User: A tyrosine sits on a helix at this site, with lysine, isoleucine and asparagine a turn or two along. The target is a peptide ABC transporter substrate-binding protein from Gammaproteobacteria, possibly just one domain of it, and the binder is a nanobody.

Target sequence: MISESDWKKFKKIREKALDKFCSLALEDIQEALNKKDADAHSRYLYVYKIVENNDKRLSLIFDDYRRSKARIQLALMVSSDLVDEQDLNVLSDDLQEFIAKNG

Starting nanobody: QVQLVESGGGLVQAGDSLTLSCAASGRTVRDLAVGWFRQHPGKEREFVASIVGEGGFTYYADSVKGRFTISRDDVKNMVYLQMNSLKPEDTAVYYCAASERLPLRLSARYVDYWGQGTQVTVSS

A model of the two together, with the target as the first chain:
């Protein structure tokens, strides 16, 4: 399914992608907290919804971390703009082709 | 899963007003960040306005602030862009866009769903 070489690179790509995902969510939370023209209850509910929606997305992209899911999960990370192009360029030609069709 | 359909575009004169509508299906607009982008000929889509969160938090591009108003009808599942004091520079294809991330400032790179677009033409 996935080569050992691609799997080792995927593990590092996944770590960076997860950090980027969470960093973007934290930025959105910070901006919501800084929205001073809204009452505290509305800001509280907005922050809650950011976390709730992003946790669902996080689960869809990153949960069930295993070799059999790696190609599909990488495609989801790419389609979500979570992966640097230079990290994709060092993957096998077969995996890059899969990502180009599905990412 | 989410579909967005724009309407209300057309040809108007400078100084006129126009209201764009975006009908959403598949998800309630209250659970999305929804906004408008526009695309001038030969250019990339640029942000216009967005609305997000339970309280309907709004953000506007500087070029439209004070002239455009975004609003949301959670019952009809609609988002509107009221465009006042239109200028020839506002001529573009306008797209409805949505994100499940709920960013306060909607970015084209992180839009999950796009509408088909509606043409707005403002003649001088």
């Amino acid at each position: 399914m996935i080569s050992e070489s691609d799997w080792k690179k995927f593990k590092k790509i996944r770590e960076k992608a997860l950090d980027k995902f969470c960093s973007l969510a934290l930025e959105d939370i910070q901006e919501a907290l800084n929205k001073k023209d809204a009452d505290a209850h509305s800001r509280y509910l907005y922050v809650y919804k950011i976390v709730e929606n992003n946790d669902k997305r996080l689960s869809l992209i990153f949960d069930d971390y295993r070799r059999s899911k790696a190609r599909i999960q990488l495609a989801l990370m790419v389609s979500s703009d979570l992966v640097d192009e230079q990290d994709l360029n060092v993957l096998s030609d077969d995996l890059q082709e899969f990502i180009a069709k599905n990412g | 899963q989410v579909q967005l359909v724009e309407s209300g575009g057309g040809l108007v004169q400078a100084g006129d007003s126009l209201t764009l509508s975006c009908a959403a299906s598949g998800r309630t607009v209250r659970d999305l960040a929804v906004g408008w982008f526009r695309q001038h000929p030969g250019k990339e889509r640029e942000f216009v306005a967005s609305i997000v969160g339970e309280g309907g938090f709004t953000y506007y591009a500087d070029s439209v602030k004070g002239r455009f108003t975004i609003s949301r009808d959670d019952v009809k599942n609609m988002v509107y862009l009221q465009m006042n004091s239109l200028k020839p520079e506002d001529t573009a294809v306008y797209y409805c866009a949505a994100s499940e991330r709920l960013p306060l400032r909607l970015s084209a790179r992180y839009v999950d769903y796009w509408g088909q677009g509606t043409q707005v033409t403002v003649s001088s």

How do they meet?

Model: Every structure and outcome here comes from a model's predictions, and none from a laboratory measurement. Numbering runs sequentially along each chain, without an antibody scheme.

That tyrosine is the target's Tyr46. The binder's Val52 and Phe57 in CDR2 rest against it, while Leu102 and Leu104 in CDR3 form backbone hydrogen bonds with it. Around them, the binder's Asp31, Arg105 and Arg109 make salt bridges to the target's Lys49, Glu31 and Asp81, respectively. Each candidate is compared with the parent sequence, meaning the best design so far.

User: What happens with glutamine in place of Glu100 and valine in place of Arg101?

Model: In CDR3, Glu100 makes a backbone hydrogen bond to the target's Asn53, while Arg101 makes one to the target's Asn54 and lies against its Arg57. This candidate is less likely to bind, by the model. It has no reliable pose, and the effects of the two swaps cannot be separated.

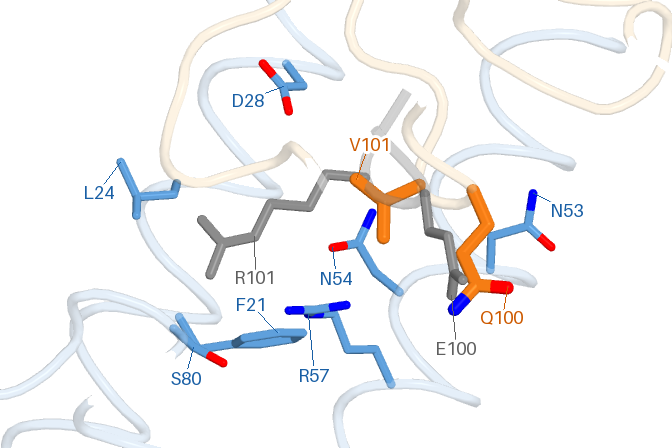
Glutamine in place of Glu100 and valine in place of Arg101, with old side chains gray, new ones orange, and target residues including Asn53, Asn54 and Arg57 blue. In every panel, a dashed line is a polar contact in that particular model; the text follows the consensus of the predictions, so the two can differ.

User: And lysine in place of Arg27, with leucine in place of Pro103?

Model: Arg27 in CDR1 grazes the target's Asn53, and Pro103 in CDR3 brushes its Asp28 and Tyr46. The pair is predicted to be deleterious. The model cannot place this nanobody with confidence, and either swap could be responsible.

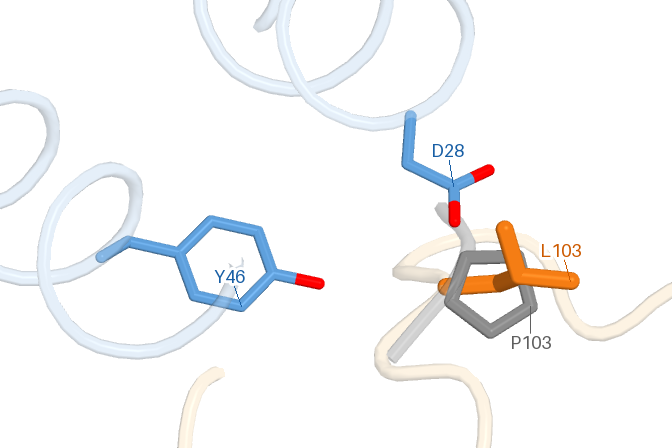
Leucine in place of Pro103, with the target's Asp28 and Tyr46.

User: What about asparagine in place of Tyr110?

Model: This CDR3 tyrosine only skims the target's Leu24. The swap is predicted to be beneficial and enters the parent sequence. Asn110 finds no lasting partner, while the binder's Glu54 and Phe57 lose their packing against the target's Leu45 and Lys35, respectively. The contacts do not explain the gain.

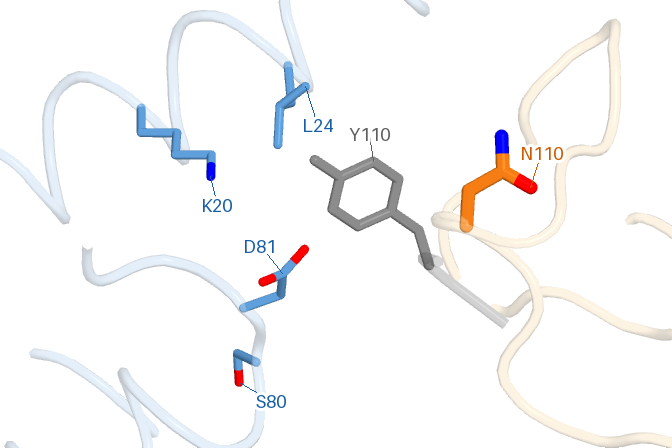
Asparagine in place of Tyr110, with the target's Lys20, Leu24, Ser80 and Asp81.

User: How does histidine in place of Pro103 fare?

Model: The proline still lightly touches the target's Asp28 and Tyr46. By the model, this candidate is far less likely to bind, and no dependable pose emerges. Proline restricts the backbone, so it may shape the loop for the leucines on either side.

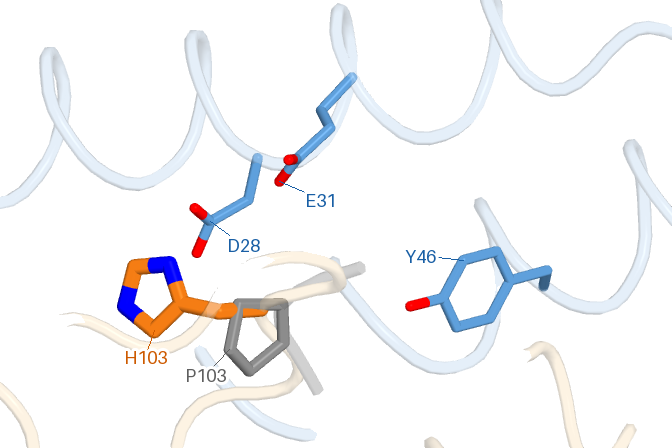
Histidine in place of Pro103, with the target's Asp28, Glu31 and Tyr46.

User: What does glycine in place of Arg105 do?

Model: In the current parent sequence, this CDR3 arginine has only marginal contact with the target's Glu31. The swap is predicted to be strongly deleterious, leaving the binder's placement uncertain. Glycine may loosen the loop, and losing a positive charge near the glutamate could add to the cost.

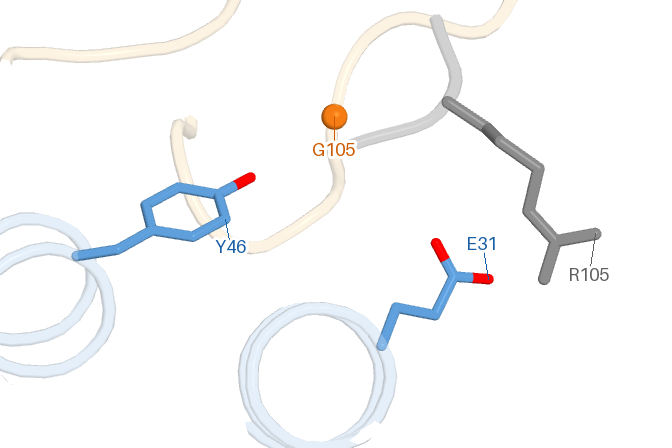
Glycine in place of Arg105, laid onto the earlier design's pose, with the target's Glu31 and Tyr46.

User: Over in CDR2, what about methionine in place of Phe57?

Model: The binder's ring lies against the target's Ala38, Ser42, Arg43 and Tyr46. With methionine, the model finds the nanobody less likely to bind and gives it no trustworthy pose. Both side chains are hydrophobic, so this patch probably prefers the flat, rigid shape of a ring.

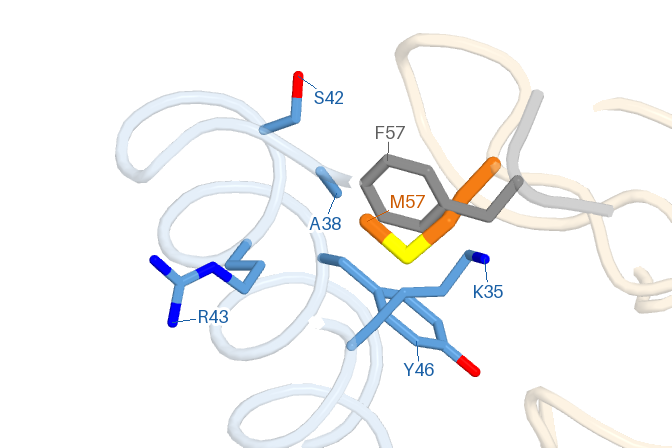
Methionine in place of Phe57, with the target's Lys35, Ala38, Ser42, Arg43 and Tyr46.

User: And tryptophan in place of Glu100?

Model: The glutamate's contact is its backbone hydrogen bond to the target's Asn53. This candidate is far more likely to bind, by the model, and becomes the parent sequence, with Asn110 retained.

Trp100 keeps that bond and spreads across the target's Phe21, Asn53, Asn54 and Arg57. Its broad ring plausibly covers surface that glutamate leaves exposed. Elsewhere, the binder's Phe57 and Leu104 regain packing against the target's Lys35 and Tyr46, respectively, and the binder's Thr58 loses a backbone hydrogen bond to Lys35. The binder's Arg27 also replaces Arg101 as the like charge near the target's Arg57.

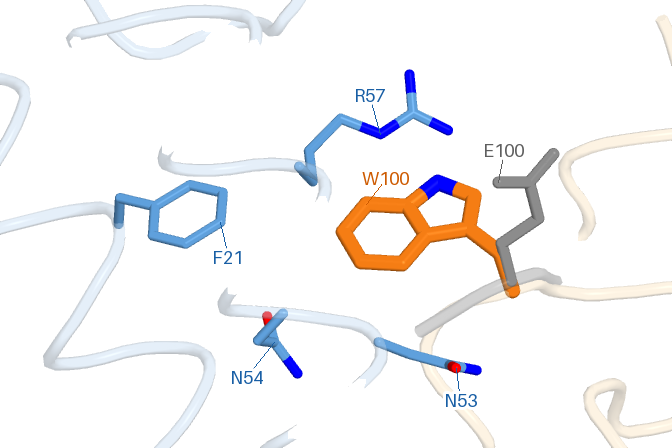
Tryptophan in place of Glu100, with the target's Phe21, Asn53, Asn54 and Arg57.

User: What comes of aspartate in place of Glu54?

Model: This CDR2 glutamate leans on the target's Leu45. The swap is predicted to be neutral and is not kept. The shorter aspartate forms a salt bridge with the target's Lys49 instead, perhaps trading one modest contact for another.

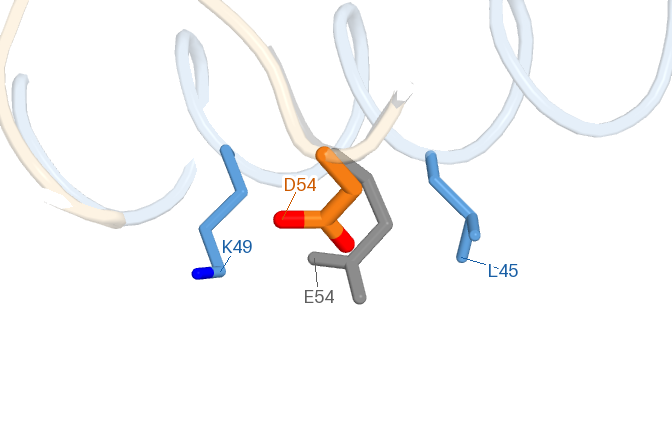
Aspartate in place of Glu54, with the target's Leu45 and Lys49.

User: With Trp100 present, how does histidine in place of Pro103 behave?

Model: Here the proline just grazes the target's Tyr46. The swap is again predicted to be strongly deleterious. Histidine does form a hydrogen bond to the target's Asp28, and the binder's Arg27 is no longer near the target's Arg57, but neither seems to compensate for the loop shape that proline may provide.

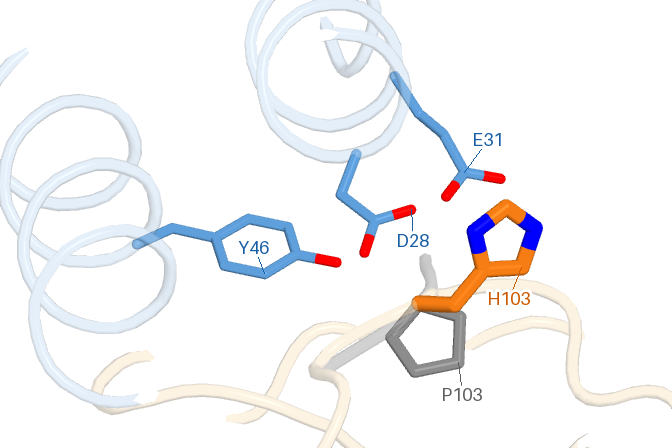
Histidine in place of Pro103, shown with the target's Asp28, Glu31 and Tyr46.

User: What about lysine in place of Arg109?

Model: This CDR3 arginine has no persistent target contact in the present parent sequence. The candidate is about as likely to bind, by the model, so arginine stays. Lysine also lacks a steady partner, and keeping the charge probably leaves little changed.

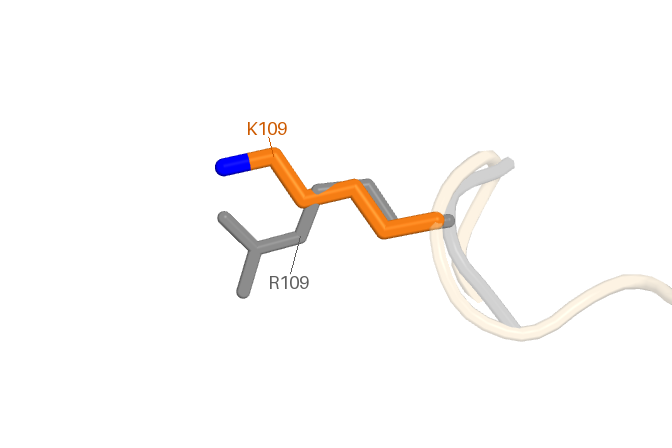
Lysine in place of Arg109, with no target residue close enough to draw.

User: And phenylalanine in place of Trp100?

Model: The tryptophan covers the target's Phe21, Asn53, Asn54 and Arg57. Replacing it makes the nanobody far less likely to bind, by the model. Phenylalanine keeps the backbone hydrogen bond to Asn53 but packs only against Arg57. An aromatic ring alone seems insufficient, and tryptophan's greater reach is the likely difference.

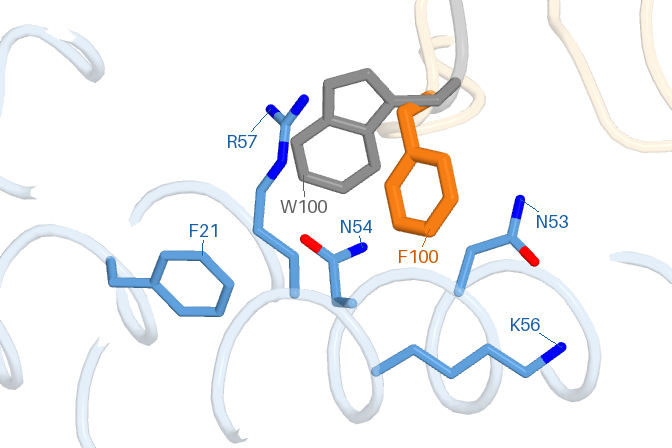
Phenylalanine in place of Trp100, with the target's Phe21, Asn53, Asn54, Lys56 and Arg57.

User: How about histidine in place of Tyr59?

Model: Tyr59 in CDR2 makes glancing contact with the target's Lys35. The prediction is neutral, and the parent sequence stands. Histidine holds no steady contact, which suggests that the original touch contributes little.

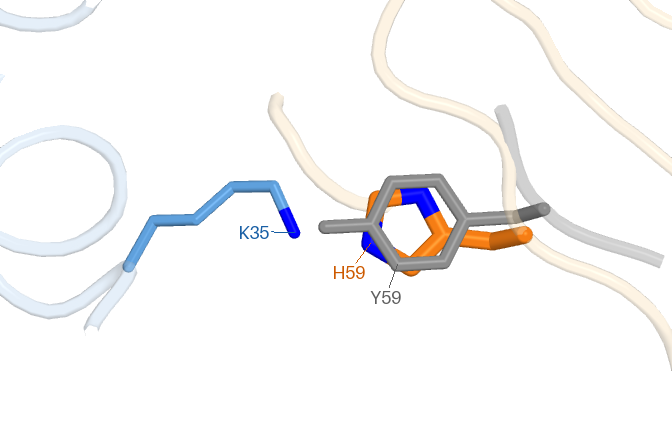
Histidine in place of Tyr59, with the target's Lys35.

User: What follows from glutamate in place of Leu104?

Model: This CDR3 leucine nestles against the target's Lys35 and Tyr46, with a backbone hydrogen bond to the tyrosine. The swap is predicted to be deleterious. That bond survives, and the binder's Arg27 gains a hydrogen bond to the target's Asn53, but the packing disappears. Glutamate forms no salt bridge with Lys35, so nonpolar contact appears more useful here than an opposite charge.

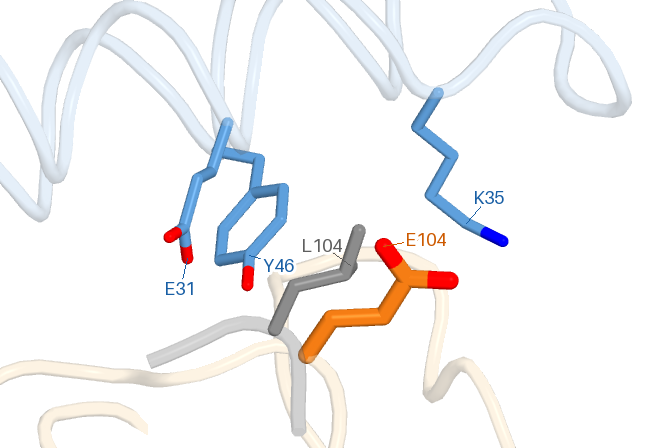
Glutamate in place of Leu104, with the target's Glu31, Lys35 and Tyr46.

User: And asparagine in place of Leu102?

Model: Besides its backbone hydrogen bond to the target's Tyr46, this leucine sits against Lys49, Ile50 and Asn53 on the target's helix. The model rates the candidate far less likely to bind and settles on no convincing pose. Asparagine is similar in size but polar, so it probably suits the isoleucine and the lysine's hydrocarbon stem poorly.

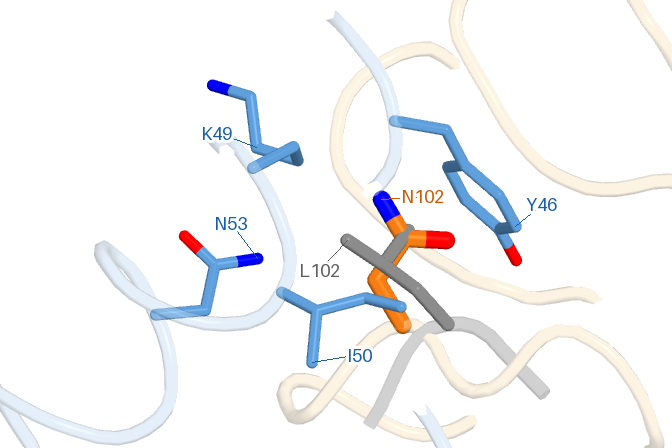
Asparagine in place of Leu102, with the target's Tyr46, Lys49, Ile50 and Asn53.

User: What does arginine in place of the binder's Phe57 do?

Model: The ring now contacts the target's Lys35, Ala38, Ser42 and Tyr46. This swap is predicted to be strongly deleterious, with no reliable pose to inspect. As with methionine, losing the ring probably matters, and a positive charge near the target's Lys35 and Arg43 may add repulsion.

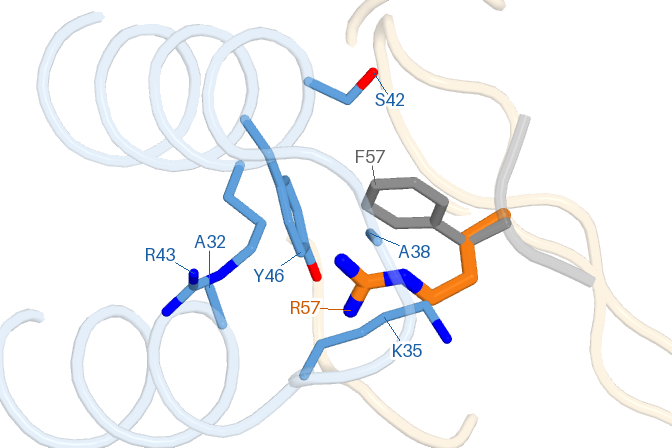
Arginine in place of Phe57, laid onto the earlier design's pose, with target residues including Lys35, Ser42, Arg43 and Tyr46.

User: How does phenylalanine in place of Leu102 compare?

Model: The leucine rests on the target's Lys49, Ile50 and Asn53. By the model, the candidate is much less likely to bind. Phenylalanine keeps the backbone hydrogen bond and meets the target's Tyr46, Lys49 and Ile50, but loses Asn53. The binder's Pro103 gains a backbone hydrogen bond to Tyr46, and its Arg27 parts from the target's Arg57. These contacts hardly explain so large a drop, though the asparagine and phenylalanine results together suggest that both leucine's shape and its hydrophobicity matter.

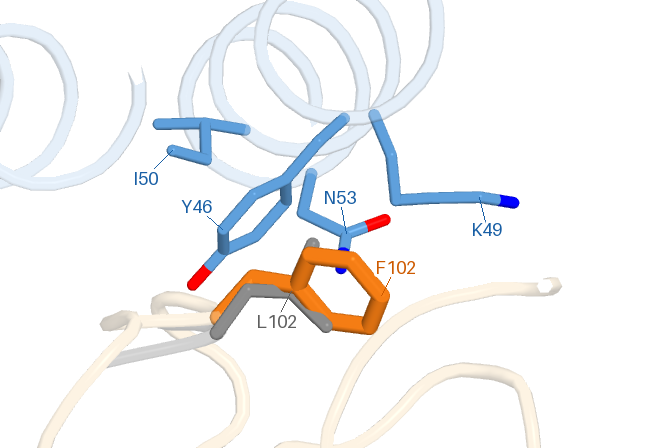
Phenylalanine in place of Leu102, with the target's Tyr46, Lys49, Ile50 and Asn53.

User: What if aspartate in place of Glu54 is combined with histidine in place of Pro103?

Model: Glu54 lies against the target's Leu45, and Pro103 brushes its Tyr46. The combination is predicted to be strongly deleterious. Asp54 scarcely reaches the target's Lys49, His103 hydrogen-bonds to its Asp28, and the binder's Arg27 again leaves the target's Arg57. Given the single swaps, histidine is the likely cause.

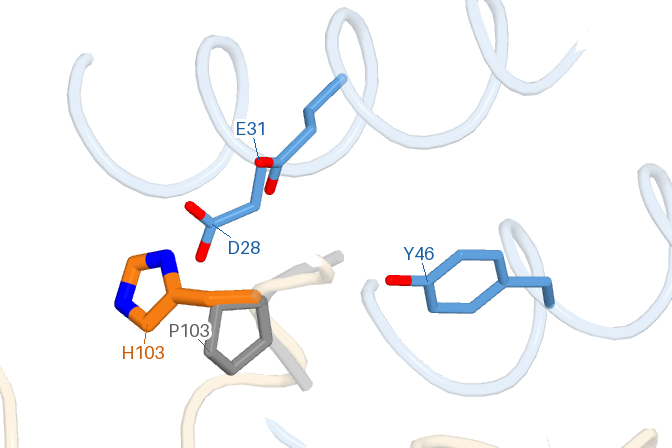
Histidine in place of Pro103 in the paired candidate, with the target's Asp28, Glu31 and Tyr46.

User: And leucine in place of Arg101, with aspartate in place of Tyr113?

Model: Both are in CDR3. Arg101 now only skims the target's Leu24, Asp28, Ile50 and Asn54, and Tyr113 grazes its Arg57. The candidate is more likely to bind, by the model, and both swaps enter the parent sequence.

Leu101 makes a backbone hydrogen bond to the target's Asn54 and packs against that residue and Arg57, while Asp113 has no stable contact. The binder's Asp112 gains a salt bridge to Arg57, its Arg27 no longer sits near that charge, and its Thr58 recovers the backbone hydrogen bond to the target's Lys35. The binder's Asp31 loses its bonds to the target's Lys49 and Asn53. A less positive loop may suit Arg57, but neither swap can be credited alone.

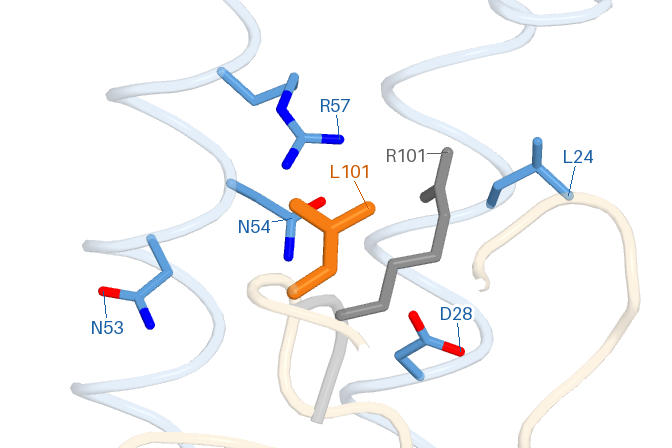
Leucine in place of Arg101, with the target's Leu24, Asp28, Asn53, Asn54 and Arg57.

User: Which design comes out best overall?

Model: That candidate does, carrying Trp100, Leu101, Asn110 and Asp113. By the model, it is far more likely to bind than the starting nanobody, and its interface is predicted with confidence.

Final nanobody: QVQLVESGGGLVQAGDSLTLSCAASGRTVRDLAVGWFRQHPGKEREFVASIVGEGGFTYYADSVKGRFTISRDDVKNMVYLQMNSLKPEDTAVYYCAASWLLPLRLSARNVDDWGQGTQVTVSS

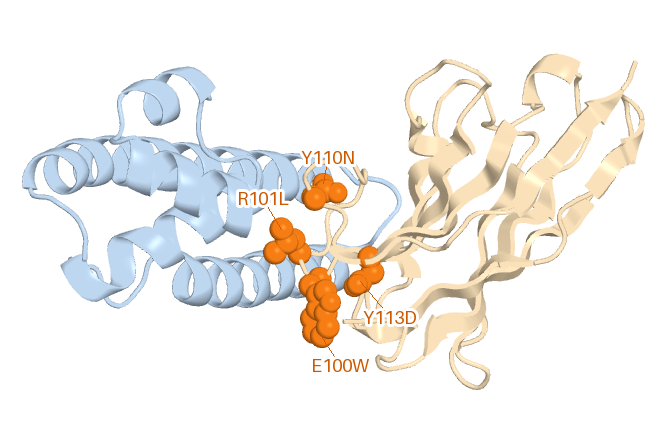
The whole final complex, with the target pale blue, the binder pale orange, and side chains that differ from the start as orange spheres.

User: So what does this target want from a binder?

Model: The predictions favor a binder that surrounds the target's Tyr46, with Val52 and an aromatic Phe57 packing against it and Leu102 and Leu104 making backbone hydrogen bonds to it. Between those leucines they favor proline, probably for loop shape. Near the target's Asn53, tryptophan at binder position 100 gives the largest predicted gain, although only its backbone hydrogen bond persists in the final model, so the packing explanation stays tentative. Leu101 and Asp113 are favored as a pair, with Leu101 and Asp112 meeting the target's Arg57. Asn110 is favored for no evident reason.

On the binder, the predictions argue against methionine or arginine at 57, a smaller ring at 100, a polar or bulkier residue at 102, histidine at 103, an acid at 104 and glycine at 105. They tolerate the conservative swaps at 54, 59 and 109. They also favor caution with residues that make little contact, since Pro103 and Arg105 hardly touch the target yet are costly to replace.